Researcher: The target is an exonuclease domain-containing protein from Rhodobacterales, possibly just one domain of it. The site is a mostly helical surface, with some loops and strands, that mixes acidic and aromatic side chains.

The target sequence is: MLIFMDFEASSLASDSWPIEIGLSWIDPDGTVHSVGKLIRPDPAWQETAWSEQSADVHRIPRSDLDDADPAEEVARWAIDTIGDARLIADAPEFDQRWLDRLLSTSPNPPTLPIYDFHQAAWTAFTKDGNPISAALDAVYEKRERRRTVHRAAQDAADLAHAWRAGLRVLGRLP

The starting binder, a 64-residue minibinder, is: MRMSERRRRLKERAYRSARELLGEEGFERIVRAVDARFTSEDSKLYAFLITLFSIKRIIEKAGR

Predicted starting complex, target first:
């Protein structure tokens, strides 16, 4: 099972922390599902990593995080929701750091590797070592037509919709 | 829609997006790099797309 993911974060600095997690998947009937959660920062996370430049992009007010579920609770939810699924993201270097920071608020945190969307698509939409051009064209057409809205659930769903466009070309949707 | 027509539209949109994002000099730099590494039109297109989306990813994350 594949789960597509995205994070919004306090900044891009090395000490940044996640502020929103988004997960999306394609069920067996071809429906794209998505879910997102704001994250109340863990007390150990440094407030100095909050950037007004990042806030201007994601437009999530700092005060909205005060009412969100605690980071530890969101971490447990994420672990349960992801299970043994393969995680795929557009920016695995950044999302991996934010995921690891989130999961570290839970005791005995698992390691959940995130795979790059492009590498995953090359692997999935290849036959006998050759790209299936019709499927990859559909994937990237869907990616190019969508605009990033900087909300984690919607941005994760963008990846799932592009993947679904590839599956449709392969005749792998009901 | 025929596959060649979808491919052509994808390429046109990607090229326009790259020019808007990076300017003409940035666009030409990517084209040169891709042309130097790949010979088939498919490989060139997908290498261009991967490069473009990687740059977009970095820029989009810069505000996070």
């Amino acid at each position: 099972m594949l789960i597509f993911m995205d994070f919004e974060a306090s900044s891009l600095a090395s000490d940044s922390w996640p502020i929103e997690i988004g997960l999306s998947w394609i069920d067996p009937d071809g429906t794209v599902h998505s879910v997102g959660k704001l994250i109340r920062p863990d007390p150990a996370w440094q407030e100095t990593a909050w950037s007004e430049q990042s806030a201007d992009v994601h437009r999530i007010p700092r005060s909205d995080l005060d009412d969100a579920d605690p980071a530890e609770e969101v971490a447990r939810w994420a672990i349960d929701t992801i299970g043994d699924a393969r995680l795929i993201a557009d920016a695995p270097e950044f999302d991996q750091r934010w995921l690891d920071r989130l999961l570290s608020t839970s005791p005995n945190p698992p390691t959940l590797p995130i795979y790059d969307f492009h590498q995953a698509a090359w692997t999935a939409f290849t036959k006998d070592g050759n790209p299936i051009s019709a499927a990859l064209d559909a994937v990237y057409e869907k990616r190019e037509r969508r605009r990033t809205v900087h909300r984690a659930a919607q941005d994760a769903a963008d990846l799932a919709h592009a993947w679904r466009a590839g599956l449709r070309v392969l005749g792998r949707l009901p | 829609m025929r596959m060649s027509e979808r491919r052509r539209r994808l390429k046109e949109r990607a090229y326009r997006s790259a020019r808007e994002l990076l300017g003409e000099e940035g666009f030409e730099r990517i084209v040169r790099a891709v042309d130097a590494r790949f010979t088939s039109e498919d490989s060139k297109l997908y290498a261009f797309l991967i490069t473009l989306f990687s740059i977009k990813r970095i820029i989009e994350k810069a505000g996070r």

Modeller: Every structure here is computed, and every gain, loss or tie is an estimate rather than a measurement. The starting binder is our working design, and it has no reliable docked position, so no contacts can be assigned to it.

Researcher: What happens with p.Leu10Arg/p.Arg57Tyr/p.Gly63Lys/p.Arg64Pro, in the binder's first helix, third helix and tail?

Modeller: The variant ranks about level, so the working design stays. None of the new side chains holds a lasting contact with the target.

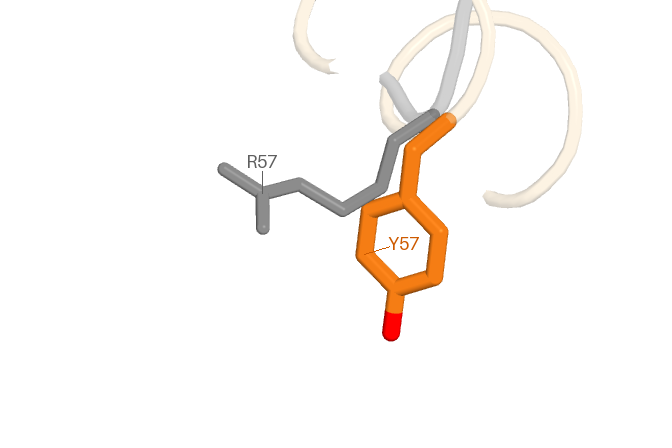
Position 57 in p.Arg57Tyr, with the old binder overlaid on the new pose: the old side chain is gray and the new one orange, and no target residue (blue in close-ups) is near enough to draw. Dashes in these pictures mark polar contacts in a single prediction; a bond that most other predictions lack is treated as absent in the text.

Researcher: And p.Arg6His/p.Leu45Trp/p.Glu60Thr/p.Lys61Leu, one change in the first helix and the rest in the third?

Modeller: Predicted binding is essentially unchanged, and we keep the start. His6 and Trp45 hydrogen-bond to target Glu141 and Asp137 respectively. Thr60 rests on target Thr148, and Leu61 on target Leu12 and Phe94. These plausible pairings bring no net gain.

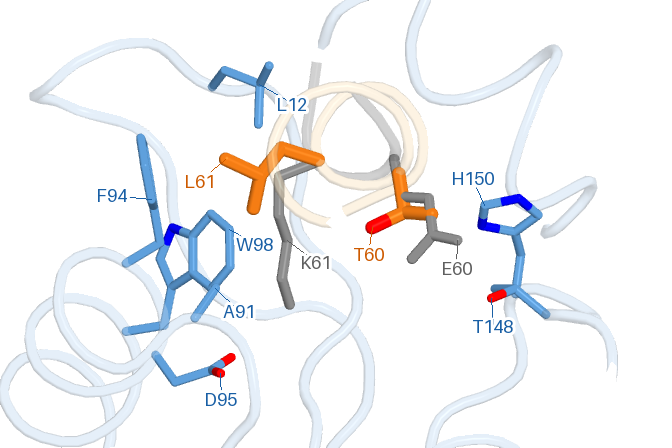
The changes p.Lys61Leu/p.Glu60Thr, with target Leu12, Phe94, Trp98 and Thr148.

Researcher: What about p.Leu10Glu in the first helix, together with p.Tyr46Val/p.Ala62Ile in the third?

Modeller: That ranks worse and is dropped. Like the start, it lacks a dependable pose, so contacts cannot explain the decline.

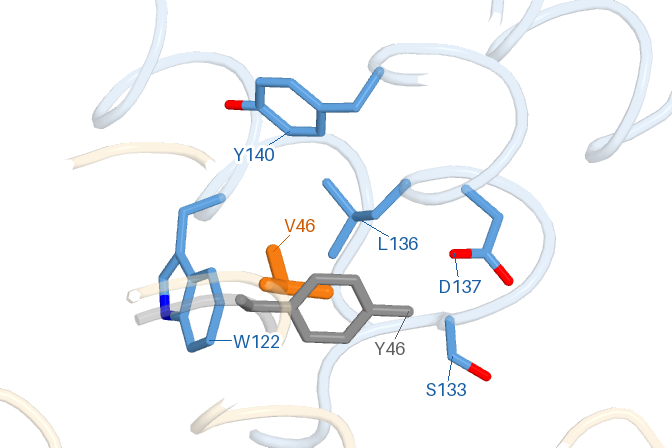
The change p.Tyr46Val, with target Trp122, Leu136, Asp137 and Tyr140.

Researcher: Take p.Arg6Gly/p.Leu45His/p.Leu49Tyr/p.Glu60Asn, again in the first and third helices.

Modeller: It is predicted to impair binding and is set aside. No clear placement emerges. Glycine tends to destabilize helices, but that is only a possible cause.

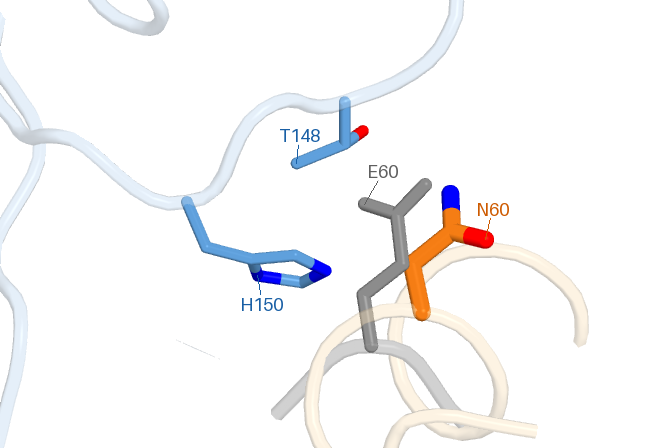
The change p.Glu60Asn, with target Thr148 and His150.

Researcher: How does p.Arg7Tyr/p.Ile50His/p.Gly63Pro fare, spread over the first helix, third helix and tail?

Modeller: This variant ranks worse than the start, which we retain. Its docking is too uncertain to suggest why.

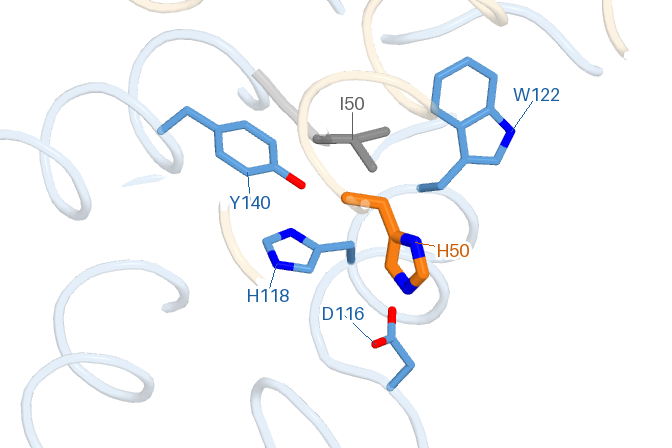
The change p.Ile50His, with target Asp116, His118, Trp122 and Tyr140.

Researcher: And p.Arg6Glu/p.Leu10Ala/p.Tyr46Val/p.Phe53Glu, split between the first and third helices?

Modeller: The set is predicted to diminish binding and is not kept. There is no settled interface to inspect, though trading aromatic rings away and adding negative charge may suit an acidic site poorly.

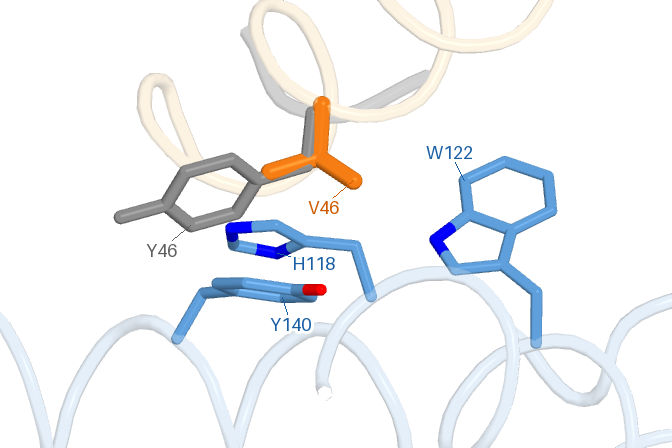
The change p.Tyr46Val, with the old binder overlaid on the new pose beside target His118, Trp122 and Tyr140.

Researcher: What of p.Ser17Glu/p.Ser43Asn/p.Ile50Ala/p.Arg57Lys? Position 17 is in the first helix, the others in the third.

Modeller: It ranks far better and becomes the working design, now with a defined pose. Lys57 forms salt bridges with target Asp6 and Asp155 and lies against target Asp90 and Ala91. Ala50 sits on target His118, Asn43 meets target Trp122 and Pro131, and Glu17 has no regular partner. Perhaps the small alanine lets the helix approach closely while lysine fits the acidic cluster better than the broader arginine tip, but no change is isolated.

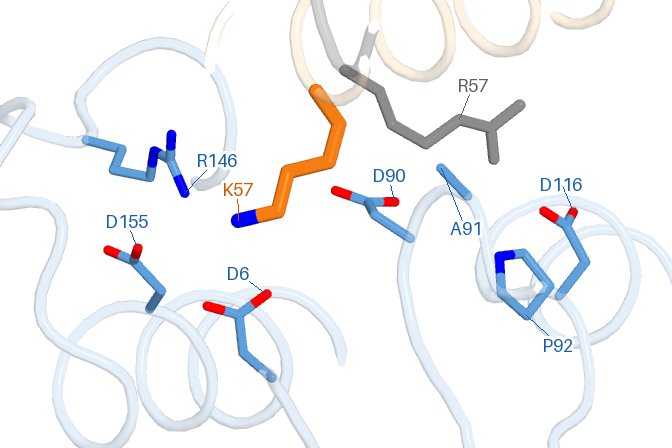
The change p.Arg57Lys, with target Asp6, Asp90, Ala91 and Asp155.

Researcher: Consider p.Arg13Tyr/p.Arg64Glu. Binder Arg13, in the first helix, lies against target Glu144 and forms a salt bridge with it; the terminal Arg64 grazes target Val57.

Modeller: These changes are predicted to impair binding, so neither stays. Tyr13 still touches Glu144 but cannot pair with its charge, and Glu64 just brushes target Gln53. Binder Arg7 also loses its packing on target Asp137, as does binder Phe53 on Glu144. The missing salt bridge is a likely contributor.

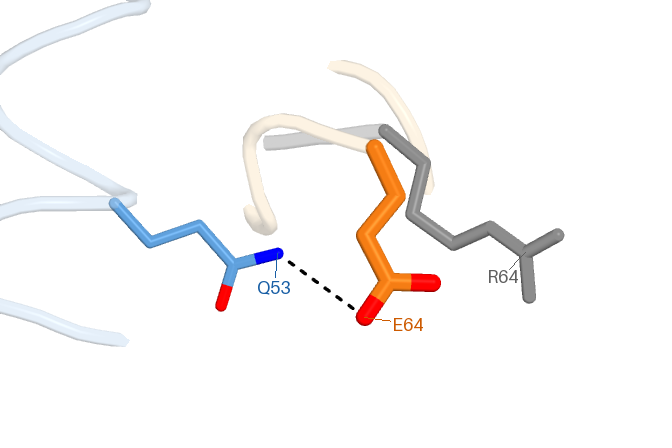
The change p.Arg64Glu, with target Gln53.

Researcher: What do the third-helix changes p.Tyr46Phe/p.Ala50Tyr/p.Ala62Val do? Binder Tyr46 nestles among target Trp122, Pro131, Ser133, Leu136 and Tyr140, hydrogen-bonding to Asp137 and the Ser133 backbone. Ala50 touches target His118, and Ala62 target Leu12.

Modeller: The variant ranks far worse and is discarded. Lacking the hydroxyl, Phe46 loses those hydrogen bonds, and it no longer reaches Trp122 or Tyr140. Tyr50 keeps His118 and hydrogen-bonds to target Asp116, while Val62 stays on Leu12. The missing hydroxyl, extra bulk at 50, or both could be responsible.

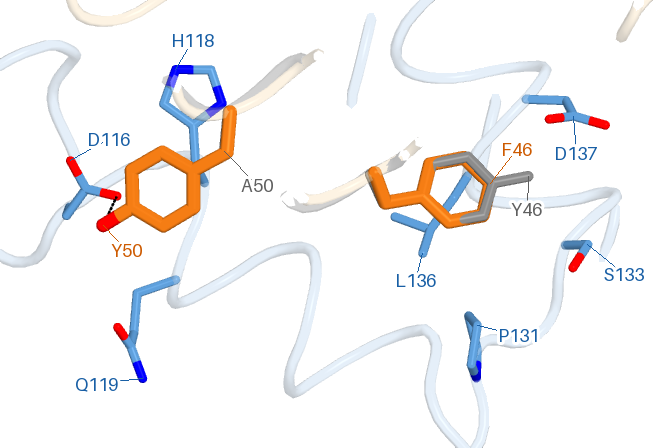
The changes p.Tyr46Phe/p.Ala50Tyr, with target Asp116, His118, Ser133 and Asp137.

Researcher: And p.Arg13Leu/p.Phe38Leu/p.Asp42Leu/p.Tyr46Trp? Besides Arg13 and Tyr46, this replaces the binder's loop residue Phe38, which leans on target Trp122, and third-helix Asp42, which hydrogen-bonds to target Ser133.

Modeller: It is predicted to diminish binding sharply and goes no further. The defined pose disappears. Leucine can supply neither the salt bridge nor the hydrogen bond, and tryptophan may not fit the tyrosine's niche, but the blame cannot be divided.

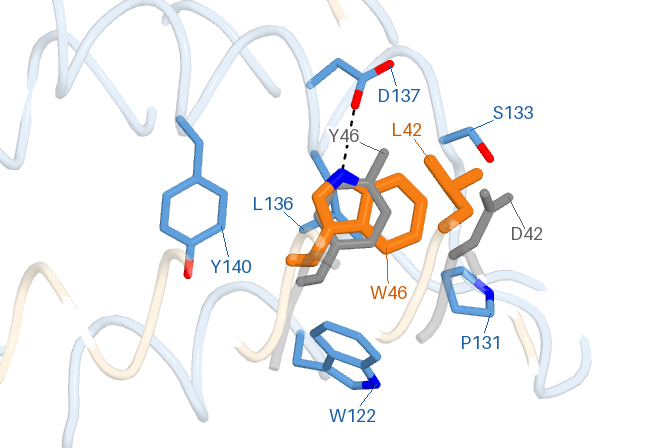
The changes p.Tyr46Trp/p.Asp42Leu, with target Trp122, Ser133, Asp137 and Tyr140.

Researcher: How about p.Val34Ala/p.Asn43Ser/p.Leu52Phe? Asn43 rests on target Trp122 and Pro131. Val34, in the second helix, and Leu52, in the third, have no consistent target partner.

Modeller: This is predicted to improve binding and becomes the working design. Ser43, the original residue, only skims those partners, and Ala34 and Phe52 stay out of the interface. Binder Leu10 gains contact with target Glu141, while binder Glu60 leaves target His150. The contacts offer no clear explanation; the binder's own helices may pack differently.

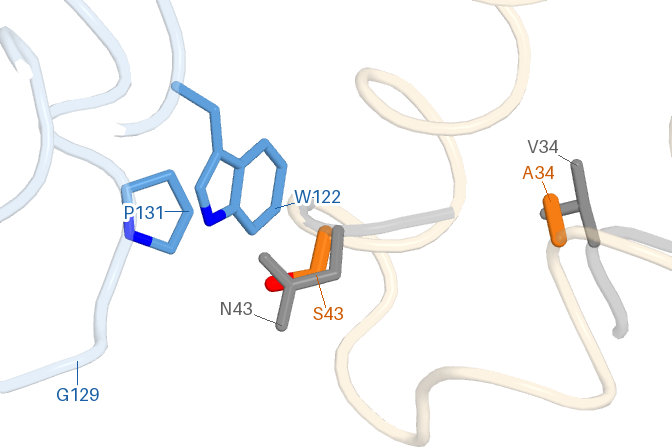
The changes p.Asn43Ser/p.Val34Ala, with target Trp122, Gly129 and Pro131.

Researcher: What about p.Met3Glu/p.Glu17Ser/p.Asp42Pro? Met3, in the first helix, lies on target Ala134, Glu17 has no fixed partner, and Asp42 bonds to target Ser133.

Modeller: It ranks much the same, so the working design stands. Glu3 hydrogen-bonds to the Ala134 backbone but approaches the like charge of target Asp137. Ser17 remains unengaged, and Pro42 hardly meets Ser133. Binder Lys57 gains a salt bridge with target Asp155 and binder Leu10 reaches target Glu144, while binder Arg13 nears the positive target Arg145. Gains and losses may cancel.

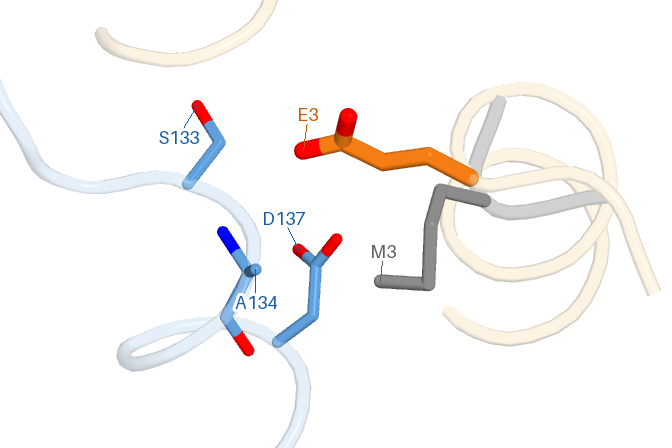
The change p.Met3Glu, with target Ser133, Ala134 and Asp137.

Researcher: Take p.Arg13Met/p.Phe38Tyr/p.Glu60Ala. Arg13 pairs with target Glu144, Phe38 lies on target Trp122, and third-helix Glu60 on target Thr148.

Modeller: The variant ranks worse and is not adopted. Tyr38 keeps Trp122, but Ala60 only brushes its neighbours, and Met13 touches Glu144 without a salt bridge. Binder Lys56 pairs with Glu144 instead, binder Glu17 comes unfavorably near it, and binder Leu10 loses target Glu141. Every replacement of Arg13 so far accompanies a decline, suggesting its charge matters, though other changes always come along.

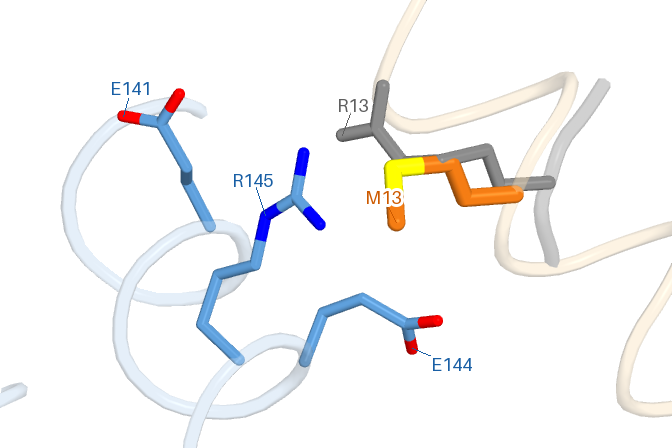
The change p.Arg13Met, with target Glu141, Glu144 and Arg145.

Researcher: And p.Arg6Met/p.Asp42Ser? Binder Arg6 lies along target Glu141 in a salt bridge, and Asp42 hydrogen-bonds to target Ser133.

Modeller: The pair is predicted to impair binding greatly, and both are dropped. Met6 rests on target Asp137, and Ser42 scarcely reaches Ser133. Binder Arg13 picks up Glu141 but nears target Arg145, while binder Leu10 slides from Glu141 to Glu144. Since the Pro42 variant also lacks that hydrogen bond yet holds its rank, losing Arg6 seems the likelier cause.

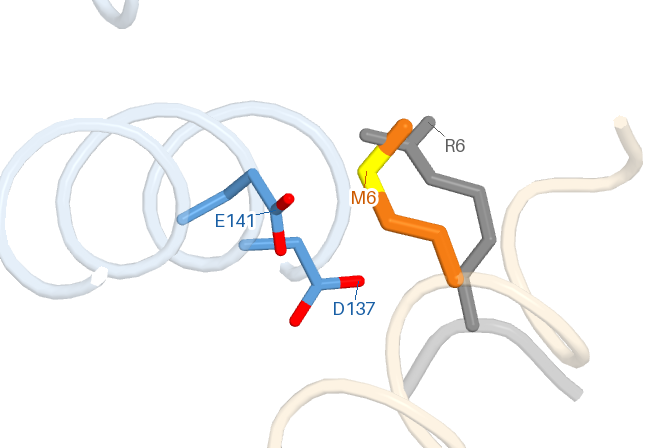
The change p.Arg6Met, with target Asp137 and Glu141.

Researcher: What does p.Arg2Ser/p.Met3Ala do? Arg2, in the binder's opening loop, has no stable partner, and Met3 touches target Ala134.

Modeller: It is predicted to boost binding, and we carry both changes forward. Ser2 is also unengaged, and Ala3 merely grazes target Asp137. No new contact accounts for the gain. Smaller side chains may ease crowding, or serine may help cap the helix.

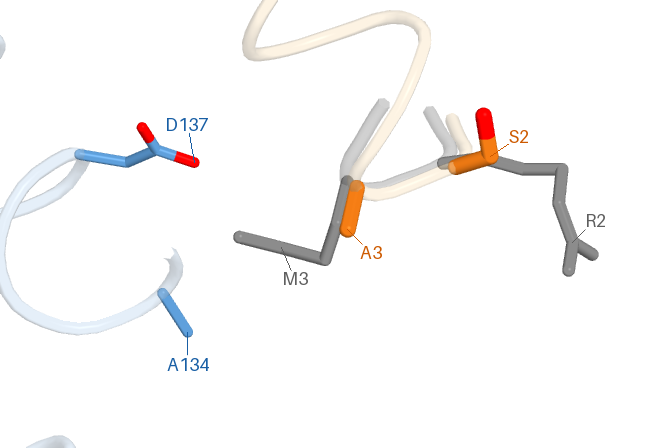
The changes p.Met3Ala/p.Arg2Ser, with target Ala134 and Asp137.

Researcher: And p.Arg13Ala/p.Phe53Lys/p.Ile58Glu? Arg13 pairs with target Glu144. In the third helix, Phe53 sits among target His118, Tyr140, Arg143 and Glu144, and Ile58 against target Ala91 and Phe94.

Modeller: That ranks far worse, leaving the working design in place. No reliable pose survives. Putting charges into two packed hydrophobic positions while removing a salt bridge probably disrupts the interface along its length.

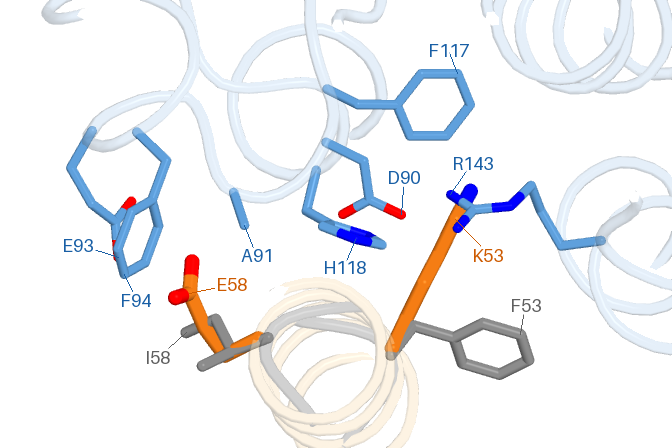
The changes p.Phe53Lys/p.Ile58Glu, overlaid on the earlier design's pose with target Ala91, Phe94, His118 and Arg143.

Researcher: Which design comes out best overall?

Modeller: The one carrying p.Arg2Ser/p.Met3Ala/p.Ser17Glu/p.Val34Ala/p.Ile50Ala/p.Leu52Phe/p.Arg57Lys. It ranks far better than the start, and its interface is predicted with confidence.

Its sequence is: MSASERRRRLKERAYREARELLGEEGFERIVRAADARFTSEDSKLYAFLATFFSIKKIIEKAGR

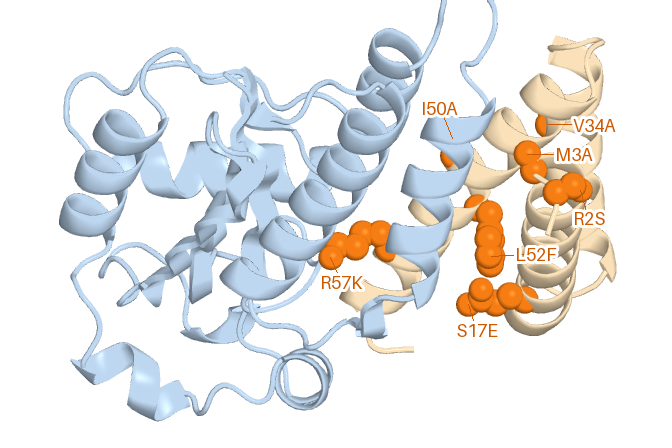
The whole final complex, with the target pale blue, the binder pale orange and side chains that differ from the start as orange spheres.

Researcher: So what does this target want from a binder?

Modeller: The predictions favor positive charge along the first helix, where binder Arg6, Arg7 and Arg13 pair with target Glu141, Asp137 and Glu144 respectively. On the third helix, they favor lysines at 57 and 61, both pairing with target Asp6, and Lys61 also with target Asp95.

Between these charged ends, they favor close packing: binder Phe38 on target Trp122, Leu49 and Phe53 on target Tyr140, a small Ala50 on target His118, and Ile58 on target Phe94. Binder Tyr46 supplies both a ring for packing and a hydroxyl for target Ser133 and Asp137. At the edge, small residues at binder positions 2 and 3 are preferred.

Because the changes come in groups, these individual preferences are inferences. The predictions argue against removing the arginines at 6 or 13, replacing Tyr46, enlarging position 50, or putting charges at 53 and 58.